Designing a minibinder against RimI

The target is the ribosomal protein S18 acetylase RimI from Bacillaceae.

Target sequence: MSYIIKKMTQKHAIEILTWKYEKPYDFYNNVLSGDALLELQNGSYRTVHSPTRELIGFFCFGSSAQVHSKNHKEIYKDNCLDIGIGMKPERTGQGNGHLFFANILQCIEEEFPKSVIRLTVASFNKRAIHLYEKFNFVQVHEFSNSRATFITMIKKK

Starting binder: MSEEQRERFIERIHRYIKAYFAAARLKGKEITRDDLREYIDGLIRELASDEGPGDLDESELYRTFAA

In silico complex, binder last:
């Protein structure tokens, strides 16, 4: 089954920014703010839709997917394509992740076929880390900022 | 907040932003990024106190979550 990938729209961006996750994933709750709404509309975001056109998630690429820290330049110095994803809260924890991520990777690999793909994930998020390991991502860096500890992971061939 | 209330809130925000751009266009004014950010922040403060999603925190967007 194939999902539909579209450019971010303002209405979808507002919707995404209102999503609320259950603990402990409320860490990923966004704040609906001017900066956040402008960020989602910066050109580096896409929406993911079910075959029936329901908004089910989003992803981004480039610097938008990086996490700020004191050692930012060192952590991100290798020339990789950073990606980030978010699934609609009601769809999480129900075995939807594999198909969701597979569709996103297919899109990214088609658009950026020569890029080394990297992602950054909070270390407490074992569910996501296990998913990424199934797609041959391996940990590279570990770092912290004021909010959490993170790891970067790079997709091996 | 009910799903209907959330949908109405989203629609109101979207409508106000569209009206903001329309009004600026009629006056021949360009809206800067800072103008838009300030407008949205003010709009959210007003509407969130009535019907909003609750939390208004400093935005640093963390992406990558559970399956």
């Amino acid at each position: 089954m194939s999902y539909i990938i579209k450019k971010m729209t303002q209405k979808h961006a507002i919707e995404i920014l209102t999503w609320k996750y259950e603990k402990p994933y409320d860490f990923y709750n966004n704040v609906l703010s001017g900066d956040a709404l402008l960020e989602l509309q910066n050109g580096s975001y896409r929406t993911v839709h079910s075959p029936t056109r329901e908004l089910i998630g989003f992803f981004c690429f480039g610097s938008s997917a990086q996490v700020h820290s004191k050692n930012h330049k060192e952590i991100y110095k290798d020339n990789c394509l950073d990606i980030g994803i978010g699934m609609k809260p009601e769809r999480t924890g129900q075995g939807n992740g594999h198909l969701f991520f597979a569709n996103i990777l297919q899109c990214i690999e088609e658009e950026f076929p020569k890029s080394v793909i990297r992602l950054t994930v909070a270390s407490f998020n074992k569910r996501a880390i296990h998913l990424y390991e199934k797609f041959n991502f391996v940990q590279v860096h570990e770092f912290s900022n004021s909010r959490a500890t993170f790891i970067t992971m790079i997709k091996k061939k | 907040m009910s799903e209907e209330q959330r949908e109405r809130f989203i629609e109101r925000i979207h409508r106000y932003i569209k009206a903001y751009f329309a009004a600026a266009r009629l006056k021949g004014k360009e809206i800067t990024r800072d103008d838009l950010r300030e407008y949205i922040d003010g709009l959210i403060r007003e509407l969130a106190s009535d019907e909003g999603p609750g939390d208004l925190d400093e935005s640093e967007l963390y992406r990558t979550f559970a399956a």

All structures here are modeled, so every effect on binding is a prediction rather than a measurement.

1. The binder receives F9->M/F65->M, and predicted binding is essentially unchanged. In helix 1, M9 gives up packing on target L32 and only grazes T18. In the binder's C-terminal loop, M65 retains contact with target Y21 and Y28, adds Y25 and makes a backbone hydrogen bond with I85. A flexible hydrophobic side chain seems an adequate partner for these tyrosines, but neither mutation is kept.

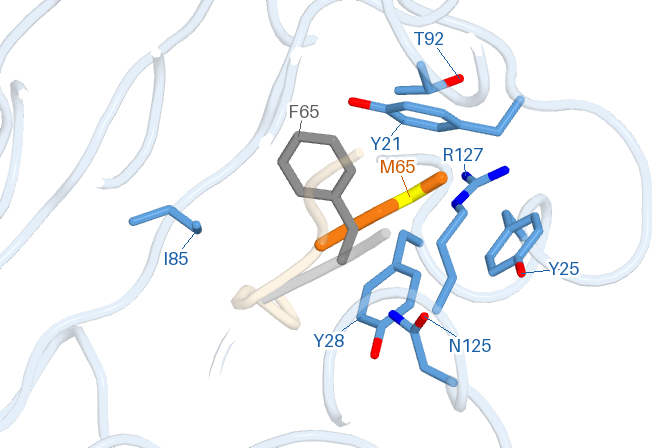
F65->M near target Y21, Y25, Y28 and I85, with the old side chain gray, the new one orange and target residues blue. Here and below, any dashes link polar atoms that lie close in one sampled model; the discussion ignores those that don't recur across predictions.

2. For the H14->S mutant, the computed result is a loss relative to the parent sequence. H14, in binder helix 1, hydrogen-bonds to target Q10 and lies against Q10 and K11. Serine may be too short to do the same, although the mutant cannot be placed reliably enough to tell.

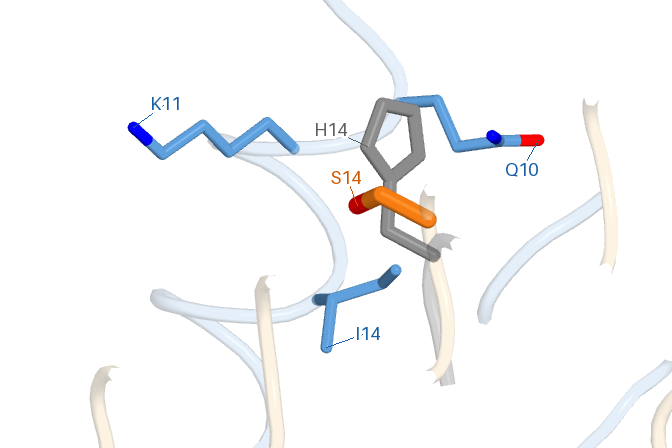
H14->S beside target Q10, K11 and I14.

3. The predicted affinity of I44->Q/P53->Y comes out far behind the parent sequence. Binder I44, in helix 2, rests on target L32 and S33, while the binder's loop residue P53 has no consistent contact. Making a hydrophobic contact polar is a plausible cost, but the mutant's binding geometry is uncertain and either mutation could be responsible.

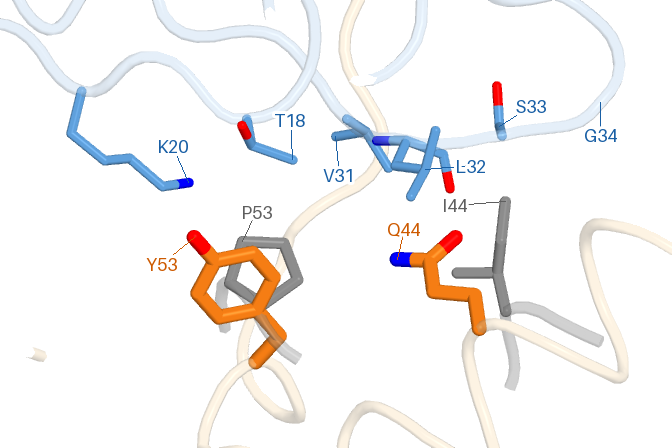
I44->Q/P53->Y with target V31, L32, S33 and G34.

4. Our model suggests that I40->A/A66->I leaves recognition about the same. Shortening binder I40 in helix 2 reduces its packing on target G34 and L37 to a light touch on G34. Binder position 66 trades target Y25 and R127 for V121 and a backbone hydrogen bond to Y28. These effects may offset each other, and the parent sequence stays.

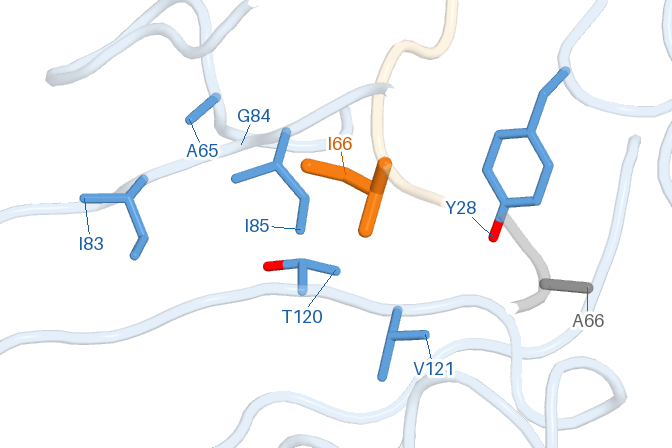
A66->I near target Y28 and V121, with the old binder overlaid on the new pose.

5. In the I40->K/L61->F mutant, predicted recognition is far poorer than in the parent sequence, and no dependable complex emerges. Lysine puts a charge where binder I40 meets target G34 and L37, and phenylalanine adds bulk where the binder's loop residue L61 meets target N30 and E39. Either could disturb the fit.

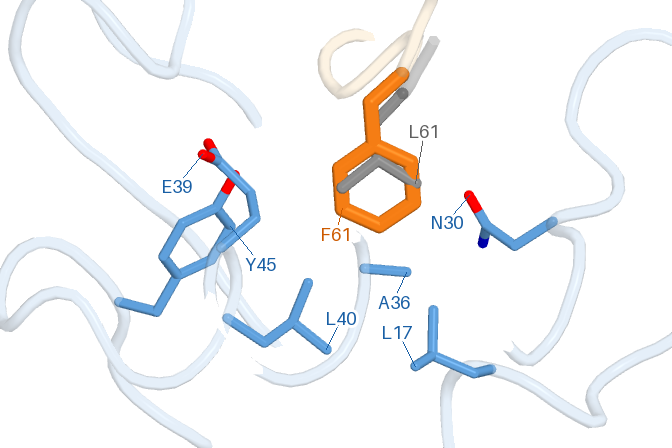
L61->F with target N30, A36 and E39.

6. K18->N yields a binder predicted to be tighter. K18 in helix 1 has no lasting contact, whereas N18 hydrogen-bonds to target Q10, and binder H14 adds a backbone hydrogen bond to the same glutamine. A short amide, able to both donate and accept, appears well matched to it. This mutant becomes the parent sequence.

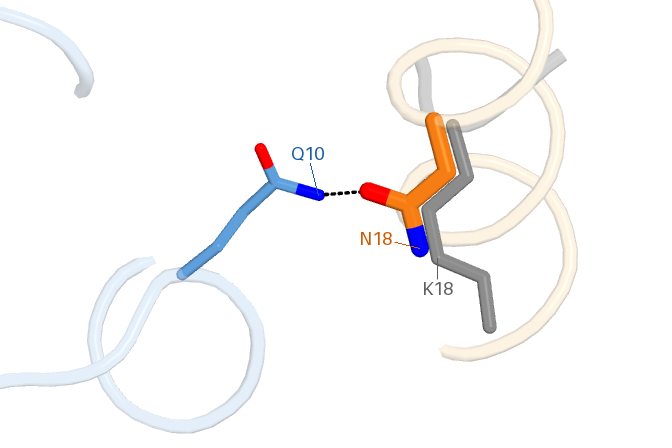
K18->N next to target Q10.

7. The same position is changed again, N18->Q, and the predicted outcome is a decline. Target Q10 loses its hydrogen bonds to binder position 18 and the H14 backbone, and binder R63 loses its salt bridge to target E39. Glutamine offers the same amide one methylene farther out, so geometry probably matters. N18 stays.

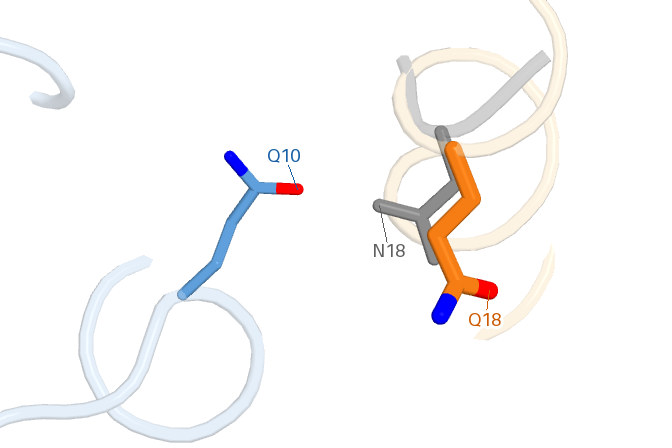
N18->Q next to target Q10.

8. Modeled binding of I44->W/R63->F shows a loss relative to the parent sequence. Binder W44 holds target L32 but lets go of S33. In the binder loop, R63 pairs with target E39, hydrogen-bonds to Y45 and contacts C60 and G84, whereas F63 simply rests on target N30. Losing those polar interactions may hurt, though the bulky tryptophan could contribute too.

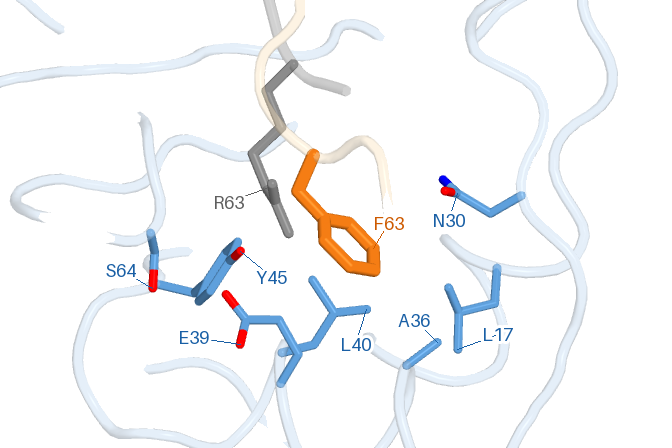
R63->F among target N30, E39 and Y45.

9. Set against the parent sequence, I40->Y/R63->D comes out far behind in computed affinity. With no trustworthy structure for the mutant, the reasons are tentative. Binder D63 could repel target E39, the arginine's former partner, and binder Y40 may be too large to sit against target G34 and L37.

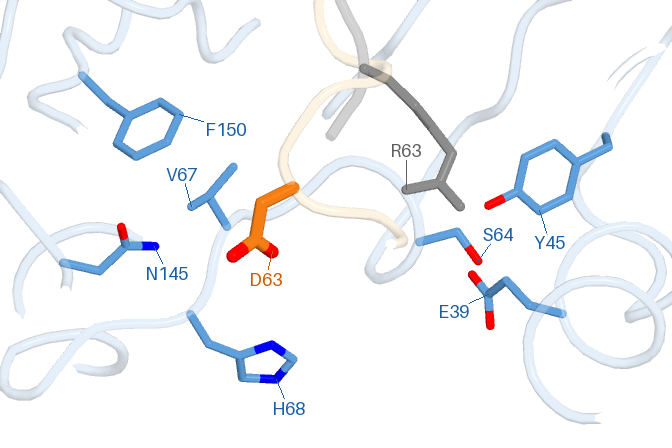
R63->D near target E39 and Y45, with the mutant overlaid on the earlier design's pose.

10. Our model suggests that H14->D/S59->G enhances recognition. Binder D14 preserves the hydrogen bonds to target Q10 and the packing on K11, while binder loop position 59 makes no stable contact before or after. The contacts therefore do not explain the gain. Aspartate may suit the nearby lysine's charge, or glycine may relax the loop. Both mutations are carried forward.

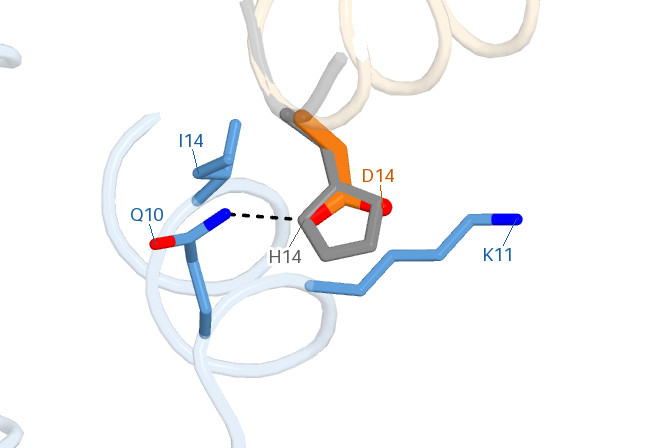
H14->D beside target Q10, K11 and I14.

11. In the R33->E/L56->I mutant, predicted recognition roughly equals that of the parent sequence. In binder helix 2, E33 mostly withdraws from target L38, but binder R37 picks up that contact, perhaps compensating. The binder's loop position 56 only brushes target V31 with either side chain. Neither mutation is kept.

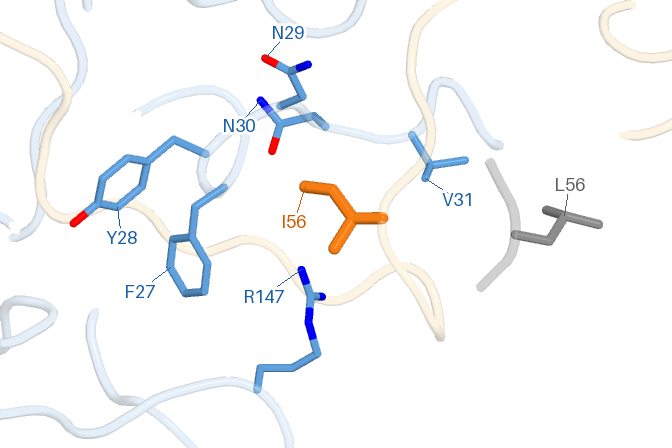
L56->I near target N30 and V31, with the old binder overlaid on the new pose.

12. R63->N yields a binder modeled as equivalent to the parent sequence. N63 loses the salt bridge to target E39 but retains the Y45 hydrogen bond, packing on C60 and G84, and the backbone bond with I85. Positive charge thus seems dispensable here when a neutral polar group takes its place. The parent sequence keeps R63.

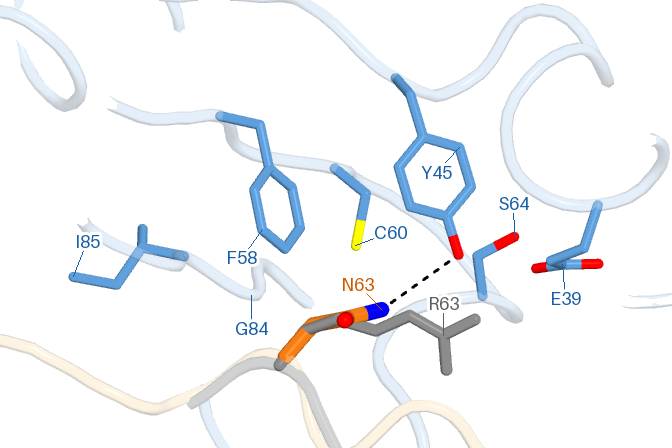
R63->N with target E39, Y45, G84 and I85.

13. The binder receives D55->I/R63->N, with no appreciable change in predicted binding. Its loop position 55 stays peripheral, skimming target K20 instead of V31. Binder N63 again lacks the salt bridge and hydrogen-bonds to target Y45, although its other contacts differ, which suggests Y45 may be the more important partner. The pair is not adopted.

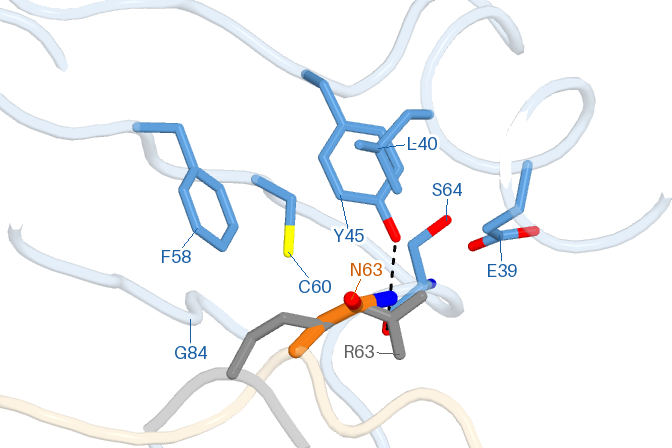
R63->N with target E39, Y45 and S64.

14. For F9->I, the computed result is parity with the parent sequence. Binder I9 loses the ring's contact with target L32, while binder E60 gains packing on target H68 and a hydrogen bond to its backbone. As with methionine earlier, an aromatic residue at position 9 looks optional. The parent sequence is unchanged.

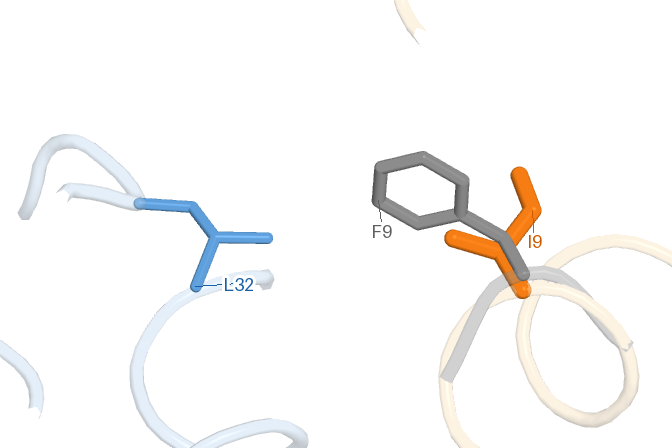
F9->I beside target L32.

15. The expected affinity of E60->L/Y62->L comes out even with the parent sequence. In the binder loop, L62 keeps target F27 and Y28 but loses V67, R147, F150 and a hydrogen bond to N145. Binder L60 now leans on target R147, which the glutamate hardly reaches, possibly making up the difference. Neither mutation is retained.

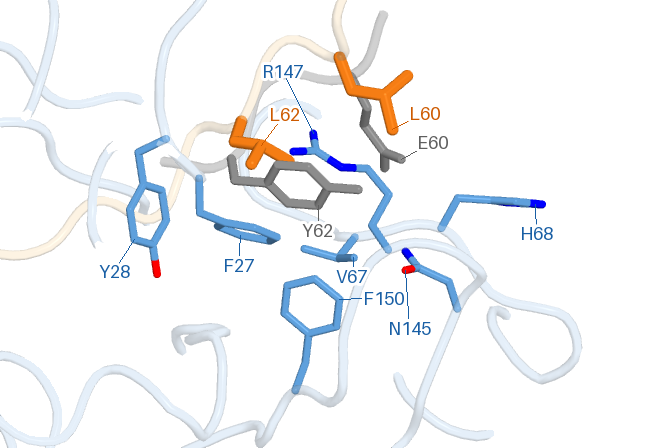
E60->L/Y62->L among target F27, Y28, N145 and R147.

16. Our model suggests that T64->P has little effect on recognition. The binder's loop threonine hydrogen-bonds to the backbone of target T120 and contacts T120 and V121, whereas proline merely grazes target I85. The contacts do not explain why this loss is tolerated. T64 stays.

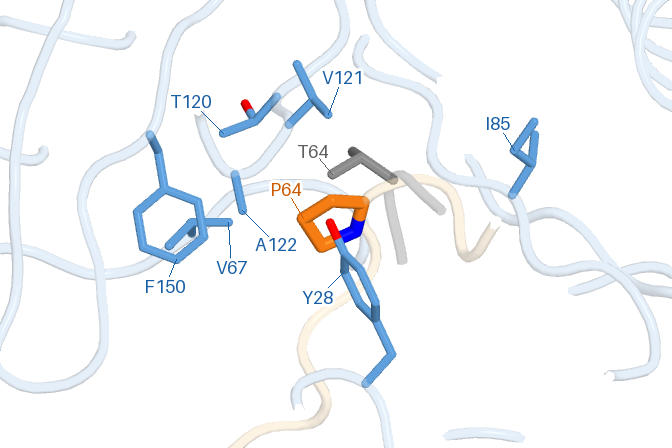
T64->P near target I85, T120 and V121.

17. In the F9->L/A67->Q mutant, predicted recognition improves over the parent sequence. Binder L9 loses contact with target L32. At the binder's C-terminus, Q67 settles against target M87, which alanine scarcely reaches, and binder F65 gains packing on target G86. The longer glutamine is a plausible source of the gain, but neither mutation is tested alone. Both are kept.

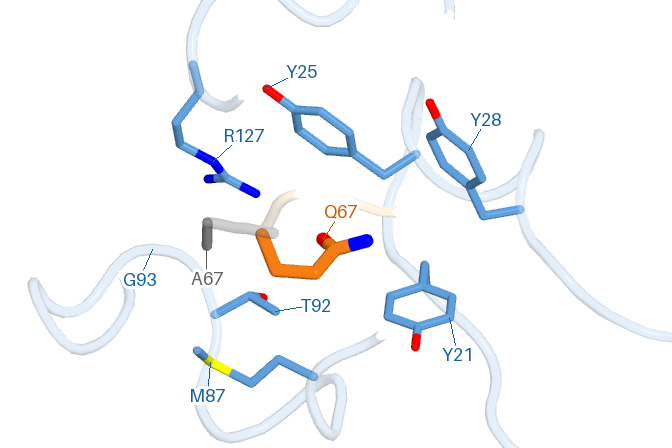
A67->Q with target M87, T92, G93 and R127.

The best design is F9->L/H14->D/K18->N/S59->G/A67->Q, predicted to bind far better than the starting binder.

Final sequence: MSEEQRERLIERIDRYINAYFAAARLKGKEITRDDLREYIDGLIRELASDEGPGDLDEGELYRTFAQ

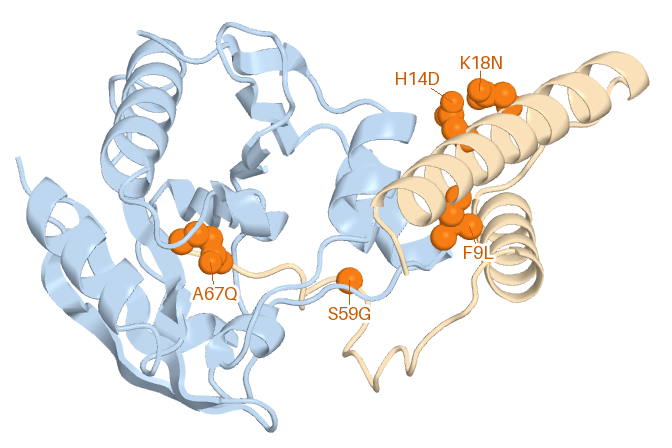
The final complex, with the target pale blue, the binder pale orange and side chains that differ from the start as orange spheres.

In binder helix 1, the predictions favor short hydrogen-bonding side chains, D14 and N18, facing target Q10. Alongside them, binder E11 pairs with target K11, and binder I10 and I13 cover target I14. In helix 2, they favor keeping the aliphatic I40 and I44 against the target's L32 to L37 stretch, with binder R37 pairing with target D35 and binder D41 bonding to the target's G34 backbone.

In the binder's C-terminal loop, the predictions favor a hydrogen-bond donor at 63, a hydrophobic residue at 65 against target Y21 and Y28, and probably a side chain at 67 long enough to reach target M87. This loop's contacts shift between models, and R63 has no steady one in the final complex, so its details are less certain.

Binder position 9 tolerates several hydrophobic residues. Avoid serine at 14 and glutamine at 18. Lysine or tyrosine at 40, glutamine or tryptophan at 44, tyrosine at 53, phenylalanine at 61, and phenylalanine or aspartate at 63 also look risky, though their predicted losses come only from double mutants.